# Mutations in a minibinder against the resolvase ISSoc2

The target was ISSoc2, a resolvase from Nostocales.

Target sequence: MPVNYVPPRVAATRLGVSTKTLERWLEDGKIEGIFTQGGQRRYNLDSVIPVRRGNPADERVILLYARVSSRGQKNDLEQQIEFLTARYPDAEIITDIGSGLNFKRKGLQALLDRVLTNTCKLVVISGLELSPDAESLFYEMCNFHKCEIKKWEDLLKI

Starting binder sequence: SIDEEIIRVGLKHVKVVKKLLRIIEELDEKGYKEEAKEVRKEAIELINLTMELFKLSEKIKKANQ

Predicted starting complex, target first:
């Protein structure tokens, strides 16, 4: 038998559930299990996707996102970036020039990719301009990796 | 209303995205970096489609005002 086939008591202890839960998971096809010839249940722990507790992050970055609607506002964007980098000198910066309604803009797509790679501990957003449902989805993506998200405007209370 | 029905469909997409994120995390933990990257690409595409649905919902809501 592979070393990963264990008795119910061992499986329950390692997975943090009751043996009754293991039986339900087996019935639902969520865990693999066998009977030995002696009628003893064994579970394959490798067949279960464990709920992972957060690993200690090594070093995750602070990511700044800033957007203005047009090239005529480029100086405003540059001034905002200078102020942001003074406060967050080691942060990575992503910018966009263009409509907030264009979800396919390069900066926003790069931001999504960075958030989904679990490499950011904080994302500071200026000018995201999404509908409430779209914003909620974006916040859920950040929260999945325990990445904090803040609006720059809320940080300007100086 | 039709705009609200579109939002409900988009929320179903969000459930799928969450499942994909769990798969990505497991692939990364097991060292399957290229496979995780491929799944992440698909998750981003689904997020983009969902954002388009929410944009359509807003457009329909505004047109009915």
């Amino acid at each position: 038998m592979p070393v990963n086939y264990v008795p119910p008591r061992v499986a329950a202890t390692r997975l943090g559930v009751s043996t009754k839960t293991l039986e339900r998971w087996l019935e639902d096809g969520k865990i693999e299990g066998i009977f030995t010839q002696g009628g003893q249940r064994r579970y394959n722990l490798d067949s279960v996707i464990p709920v992972r507790r957060g690993n200690p992050a090594d070093e995750r970055v602070i990511l700044l996102y800033a957007r203005v609607s047009s090239r005529g506002q480029k100086n405003d964007l540059e001034q905002q970036i200078e102020f942001l980098t003074a406060r967050y000198p080691d942060a990575e910066i992503i910018t966009d020039i263009g409509s907030g309604l264009n979800f396919k803009r390069k900066g926003l797509q790069a931001l999504l990719d960075r958030v989904l790679t679990n490499t950011c501990k904080l994302v500071v957003i200026s000018g995201l301009e999404l509908s409430p449902d779209a914003e909620s989805l974006f916040y859920e993506m950040c929260n999945f990796h325990k990445c904090e998200i803040k609006k720059w405007e809320d940080l300007l209370k100086i | 209303s039709i705009d609200e029905e579109i939002i409900r469909v988009g929320l179903k997409h969000v459930k799928v995205v969450k499942k994909l994120l769990r798969i990505i995390e497991e692939l990364d933990e097991k060292g399957y970096k290229e496979e995780a990257k491929e799944v992440r690409k698909e998750a981003i595409e689904l997020i983009n489609l969902t954002m388009e649905l929410f944009k359509l919902s807003e457009k329909i809501k505004k047109a009915n005002q």

All structures and binding outcomes described here were computed, and none was measured.

## Lysine in place of Glu25, Arg40 and Ile44

The binder was altered by placing lysine at positions 25, 40 and 44. Its predicted grip on the target loosened, so the starting design remained the baseline. On the binder's second helix, Arg40 had formed a salt bridge with target Asp113, while Ile44 had rested against target Asp113 and Leu116. Glu25, on the first helix, had only grazed target Phe144. The mutant could not be placed reliably, and no single mutation could be blamed.

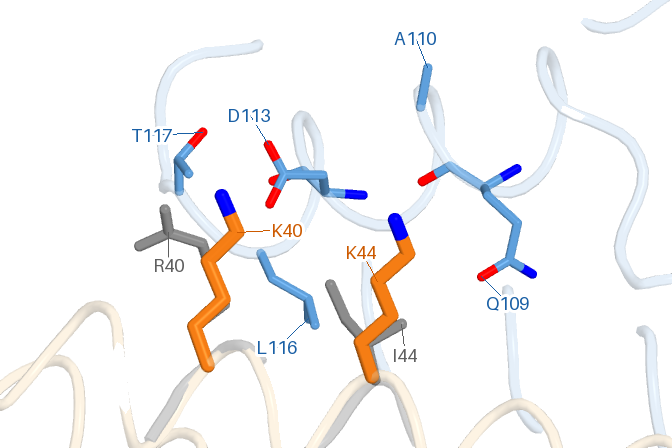
Lysine in place of Arg40 and Ile44 near target Asp113, Leu116 and Thr117, with old side chains gray, new ones orange and target residues blue. Only one of the repeated predictions is pictured each time, with dashes for its possible hydrogen bonds; the text follows the consensus of the predictions, so the two can differ.

## Tyrosine in place of Glu26, tryptophan in place of Glu29, asparagine in place of Ile44

This mutant carried Tyr26, Trp29 and Asn44; predicted binding was diminished, and the baseline stood. Its position on the target was uncertain. Neither glutamate had made steady contact, so the likeliest cause, though not isolated, was the loss of nonpolar Ile44 beside target Leu116.

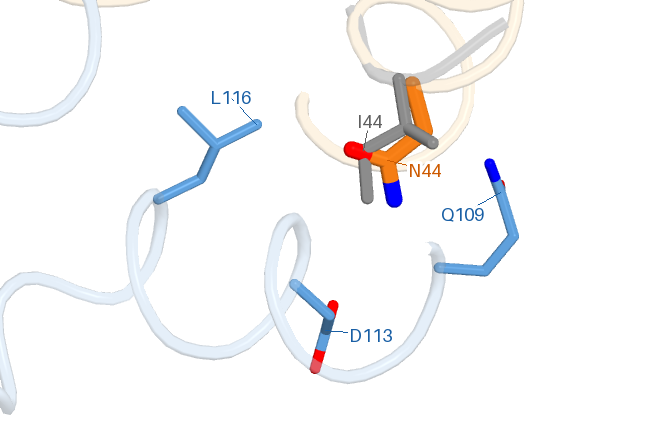
Asparagine in place of Ile44, near target Gln109, Asp113 and Leu116.

## Leucine in place of Phe54

The binder was modified with leucine in place of Phe54, and its predicted affinity fell. The second-helix ring had lain against target Asp133, Ala134 and Leu137. Leucine may have been too small to cover that surface, although no dependable structure showed this. Phe54 was retained.

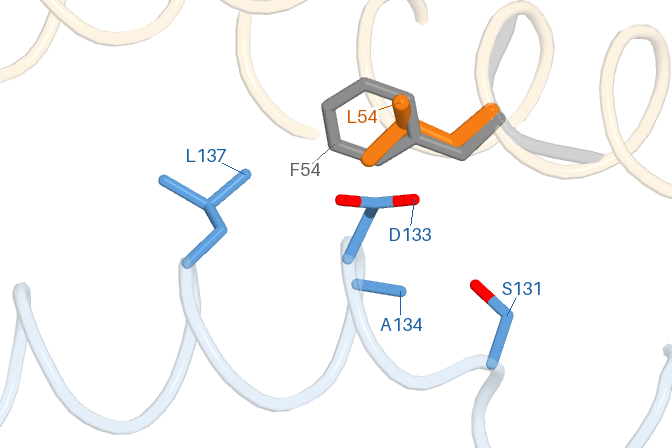
Leucine in place of Phe54, near target Asp133, Ala134 and Leu137.

## Isoleucine in place of Arg40

The consequence of isoleucine in place of Arg40 was weaker predicted binding. Arginine had paired with target Asp113 and lain along target Leu116 and Thr117. The mutant's placement was unresolved, but a short, uncharged side chain could not have supplied the salt bridge. Arg40 stayed.

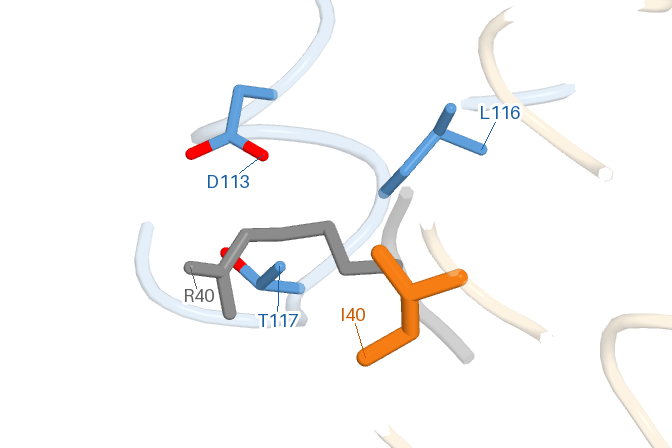
Isoleucine in place of Arg40, near target Asp113, Leu116 and Thr117.

## Phenylalanine in place of Met51

The mutant with phenylalanine in place of Met51 was expected to bind far more avidly, and it became the baseline. From the second helix, methionine had touched target Phe103 and Leu137. The ring kept these partners and also reached target Leu112, Leu130 and Ala134, while binder Ile44 gained contact with target Leu112. The broad, rigid side chain probably filled a hydrophobic hollow that methionine had only partly occupied.

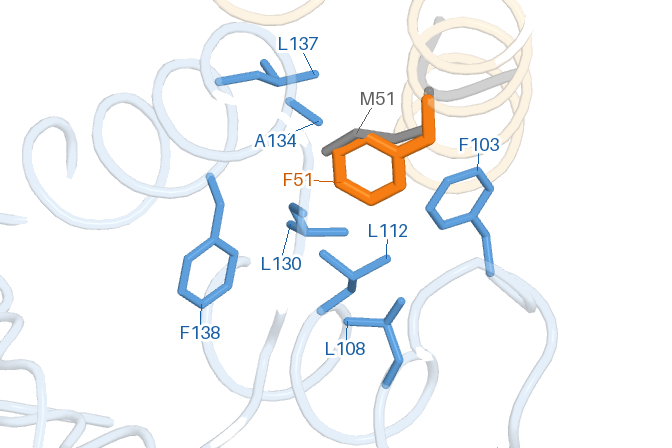
Phenylalanine in place of Met51, among target Phe103, Leu112, Leu130, Ala134 and Leu137.

## Tyrosine in place of Val14

The first helix was altered by tyrosine in place of Val14, and the modelled grip loosened. Valine had touched target Leu137, and tyrosine extended to target Glu140 and Met141 as well. However, binder Ile44 and Lys55 lost their packing against target Leu112 and Leu101, respectively, suggesting that the extra bulk disturbed the second helix's fit. Val14 was kept.

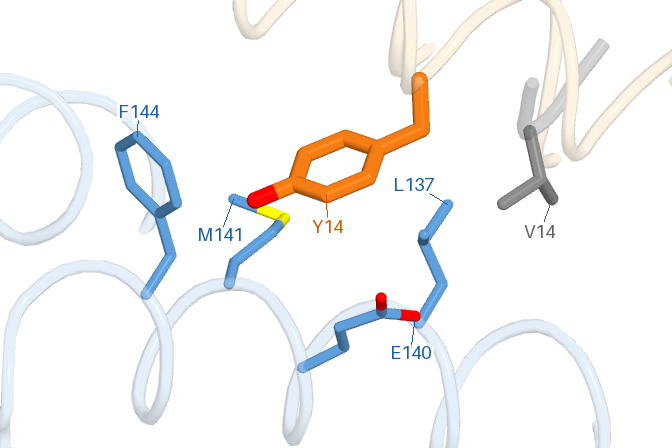
Tyrosine in place of Val14, near target Leu137, Glu140 and Met141.

## Glycine in place of Asn48

This mutant had glycine in place of Asn48; computed binding was essentially preserved. The second-helix asparagine had touched target Lys104 and hydrogen-bonded to target Gln109. Glycine merely brushed target Phe103, and binder Phe51 lost contact with target Leu112. The asparagine's polar contacts apparently contributed little overall. The baseline was unchanged.

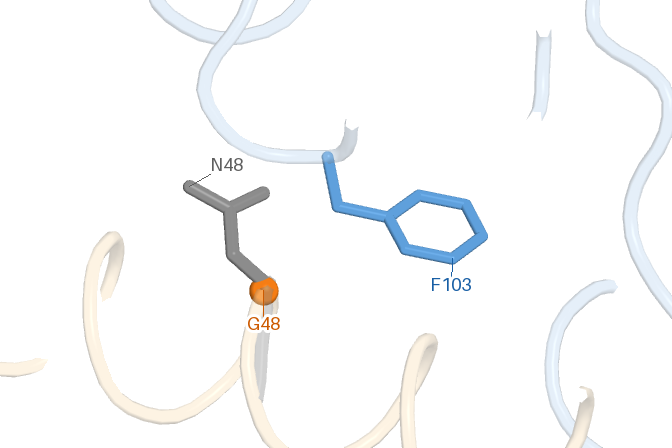
Glycine in place of Asn48, beside target Phe103.

## Tyrosine in place of Glu52

With tyrosine in place of Glu52 on the second helix, predicted affinity fell. Glutamate had rested against target Phe103, whereas tyrosine scarcely met it. The new ring seemed poorly positioned to pack with its aromatic neighbor, and it was not carried forward.

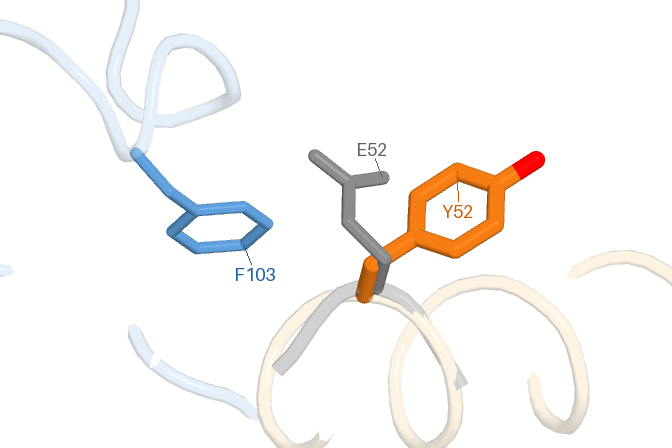
Tyrosine in place of Glu52, beside target Phe103.

## Arginine in place of Ile7

Arginine in place of Ile7 resulted in stronger predicted binding. Isoleucine, early in the first helix, had made only glancing contact with target Asp133. Arginine lay against that residue and formed a salt bridge with it, so its length and positive charge probably suited this acidic spot. Arg7 joined Phe51 in the baseline.

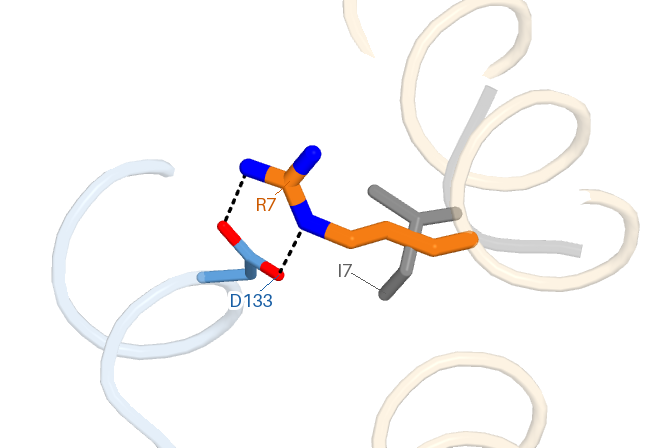
Arginine in place of Ile7, beside target Asp133.

## Leucine in place of Ile47

The mutant with leucine in place of Ile47 was expected to bind far less avidly than the baseline. From the second helix, isoleucine had contacted target Leu112, Leu116, Leu137 and Met141, and leucine kept all but Leu112. Because the two side chains are isomers, the large penalty pointed to branching and shape as the issue in this hydrophobic patch. Ile47 was retained.

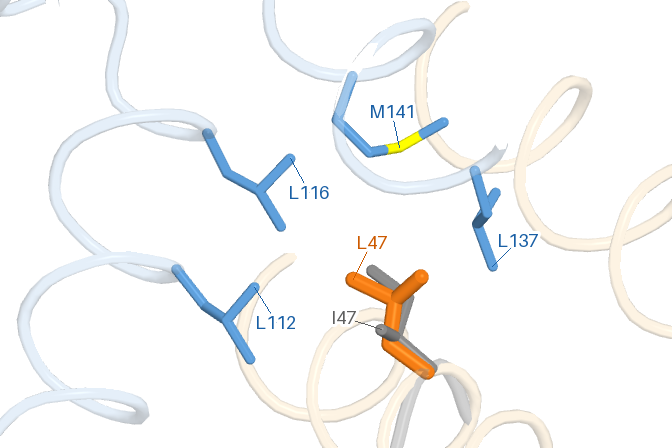
Leucine in place of Ile47, among target Leu112, Leu116, Leu137 and Met141.

## Glutamate in place of Arg22

The binder was altered by glutamate in place of Arg22, and its predicted grip stayed much as it was. Both side chains reached from the first helix to target Phe144, suggesting that this contact was indifferent to charge. The baseline kept Arg22.

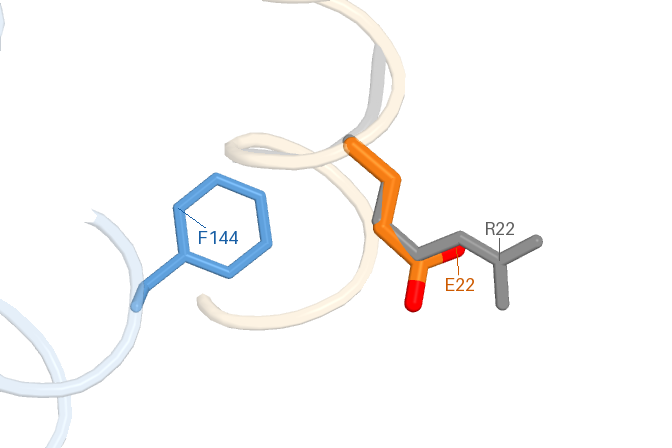
Glutamate in place of Arg22, beside target Phe144.

## Lysine in place of Arg40

This design carried lysine in place of Arg40; predicted binding was greatly diminished, and arginine stayed. Lysine preserved both the salt bridge to target Asp113 and the packing against target Leu116 and Thr117, so the contacts did not explain the loss. Arginine's flat guanidinium group may have offered a hydrogen-bonding geometry that lysine could not match.

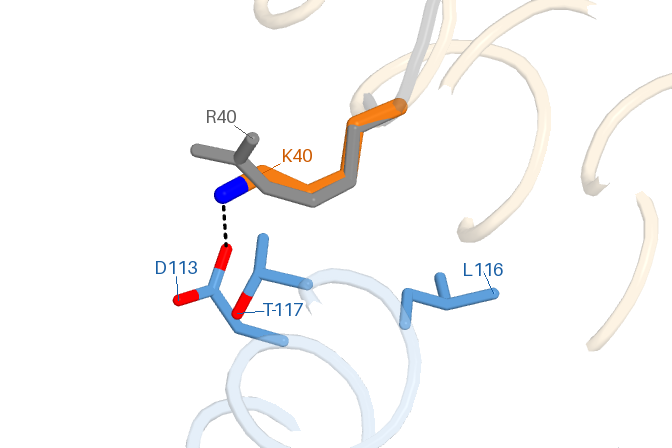
Lysine in place of Arg40, near target Asp113, Leu116 and Thr117.

## Phenylalanine in place of Lys18, methionine in place of Glu45, leucine in place of Asn48

The binder was modified with Phe18, Met45 and Leu48 together, and its predicted affinity rose. On the first helix, Lys18 had formed a salt bridge with target Glu140, whereas phenylalanine spread over target Leu137, Glu140, Met141 and Phe144. On the second, Met45 gave up the glutamate's salt bridge to target Lys104 and found no lasting partner. Leu48 exchanged the asparagine's hydrogen bond for packing against target Gln109 and Leu112.

Elsewhere, binder Phe51 gained target Leu108, and binder Ile47 lost target Leu137. Added nonpolar contact plausibly outweighed the lost polar pairs, but no mutation could be credited individually. All three entered the baseline.

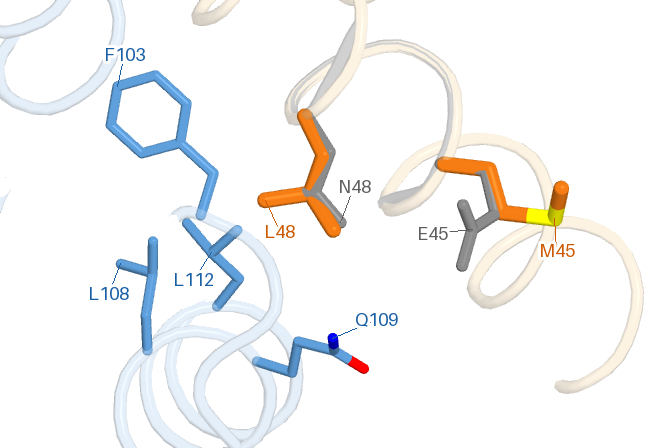
Leucine in place of Asn48 and methionine in place of Glu45, with target Phe103, Leu108, Gln109 and Leu112.

## Valine in place of Glu52, asparagine in place of Phe54, tyrosine in place of Glu58

The consequence of introducing Val52, Asn54 and Tyr58 was much weaker predicted binding. Val52 still touched target Phe103, and Tyr58 met target Pro132 while removing a negative charge near target Asp133. However, Asn54 lost the ring's contact with target Ala134, and binder Lys55 lost its hydrogen bond to the backbone of target Leu101. Removal of Phe54 was a plausible cause, given the earlier leucine result, but was not isolated here. The baseline stood.

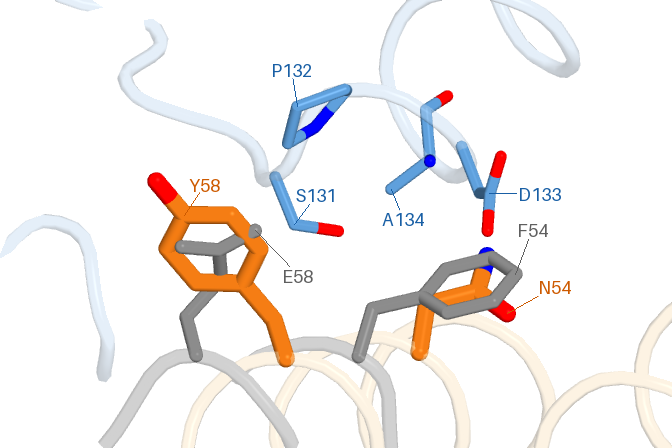
Asparagine in place of Phe54 and tyrosine in place of Glu58, near target Pro132, Asp133 and Ala134.

## Valine in place of Arg22

The mutant with valine in place of Arg22 was expected to bind about as well as the baseline. Like arginine and glutamate, valine touched target Phe144, again suggesting a tolerant position. It was not adopted.

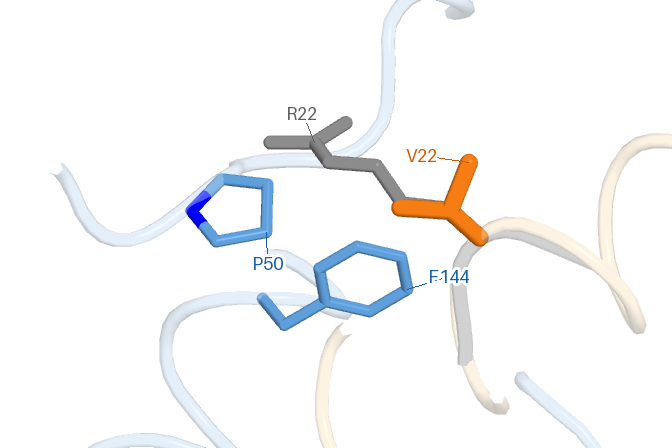
Valine in place of Arg22, with target Pro50 and Phe144.

## Glycine in place of Leu21, histidine in place of Arg40, valine in place of Phe54

The binder was altered to carry Gly21, His40 and Val54. Its predicted grip loosened sharply, and the design was set aside without a trustworthy binding arrangement. Glycine removed a first-helix side chain that had spanned target Leu116 and Phe144, and it may also have destabilized the helix. Arg40 and Phe54 had each been sensitive to replacement alone, so any of these mutations could have contributed.

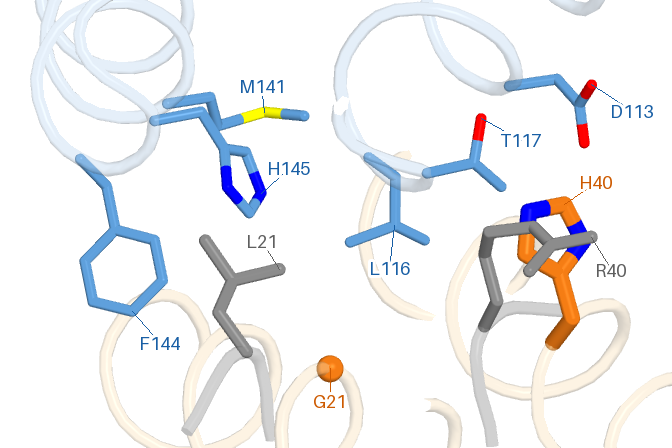
Histidine in place of Arg40 and glycine in place of Leu21, near target Asp113, Leu116 and Phe144.

## Phenylalanine in place of Leu48

This mutant had phenylalanine in place of Leu48; modelled binding was diminished. The ring added target Phe103 and Leu108 to leucine's contacts, and binder Ile44 gained target Leu116. Yet binder Arg40 lost its salt bridge to target Asp113, and binder Ile44 and Ile47 both lost target Leu112. The larger residue apparently displaced more valuable interactions, and Leu48 was kept.

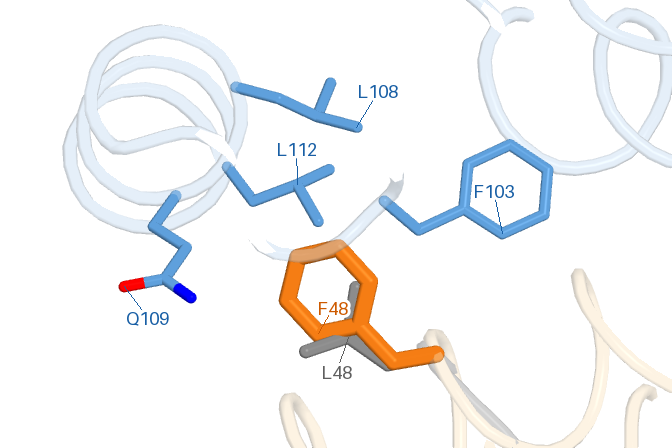
Phenylalanine in place of Leu48, among target Phe103, Leu108, Gln109 and Leu112.

## Leucine in place of Glu25

With leucine in place of Glu25, predicted affinity held roughly steady. Glutamate had only skimmed target Phe144, whereas leucine settled against it and target Asn118. Binder Leu21 and Arg40 also gained packing against target Met141 and Asp113, respectively. The added contacts brought no evident benefit, and the baseline kept Glu25.

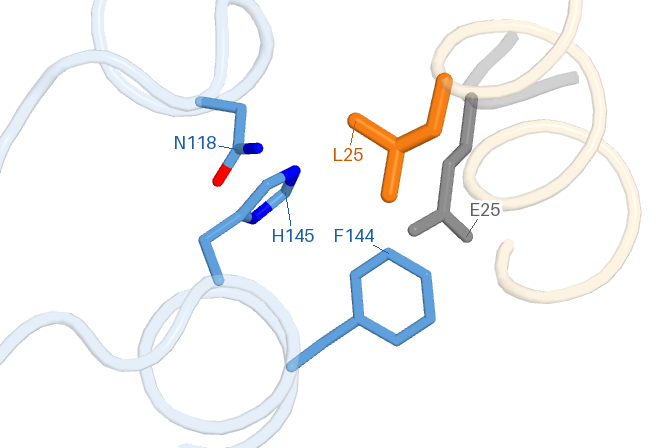
Leucine in place of Glu25, near target Asn118, Phe144 and His145.

## The final design and what the target favored

The best design combined Arg7, Phe18, Met45, Leu48 and Phe51. It was predicted to bind far better than the starting design, with a confidently modelled interface.

Final binder sequence: SIDEEIRRVGLKHVKVVFKLLRIIEELDEKGYKEEAKEVRKEAIMLILLTFELFKLSEKIKKANQ

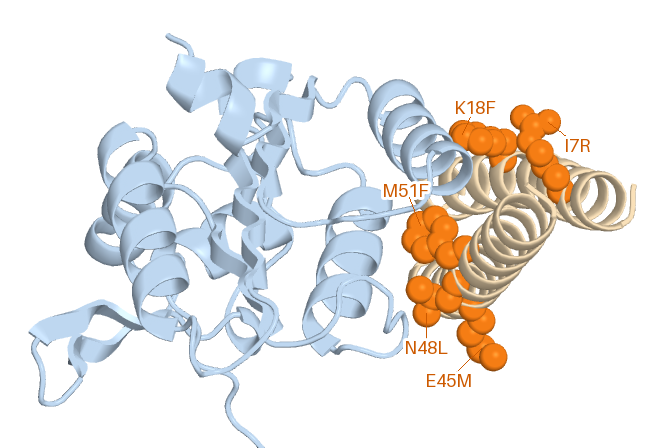
The final complex, with the target pale blue, the binder pale orange and side chains that differ from the start as orange spheres.

The predictions favored a closely fitted hydrophobic center. On the binder's second helix, this meant phenylalanine at 51 among target Phe103, Leu130 and Leu137, isoleucine at 47 against target Leu112, Leu116 and Met141, and phenylalanine at 54 over target Asp133 and Ala134. Binder Phe18, Leu21, Ile44 and Leu48 extended this nonpolar surface, although their support came mainly from combined mutations. On either side of the center, the predictions favored arginine at binder positions 7 and 40, paired with target Asp133 and Asp113, respectively.

Binder positions 22 and 25 tolerated the single mutations tried. The predictions disfavored tyrosine at 14 or 52 and phenylalanine at 48, as well as the seemingly conservative lysine at 40 and leucine at 47 or 54. Added bulk appeared useful only where it left the key packing and the Arg40 salt bridge intact.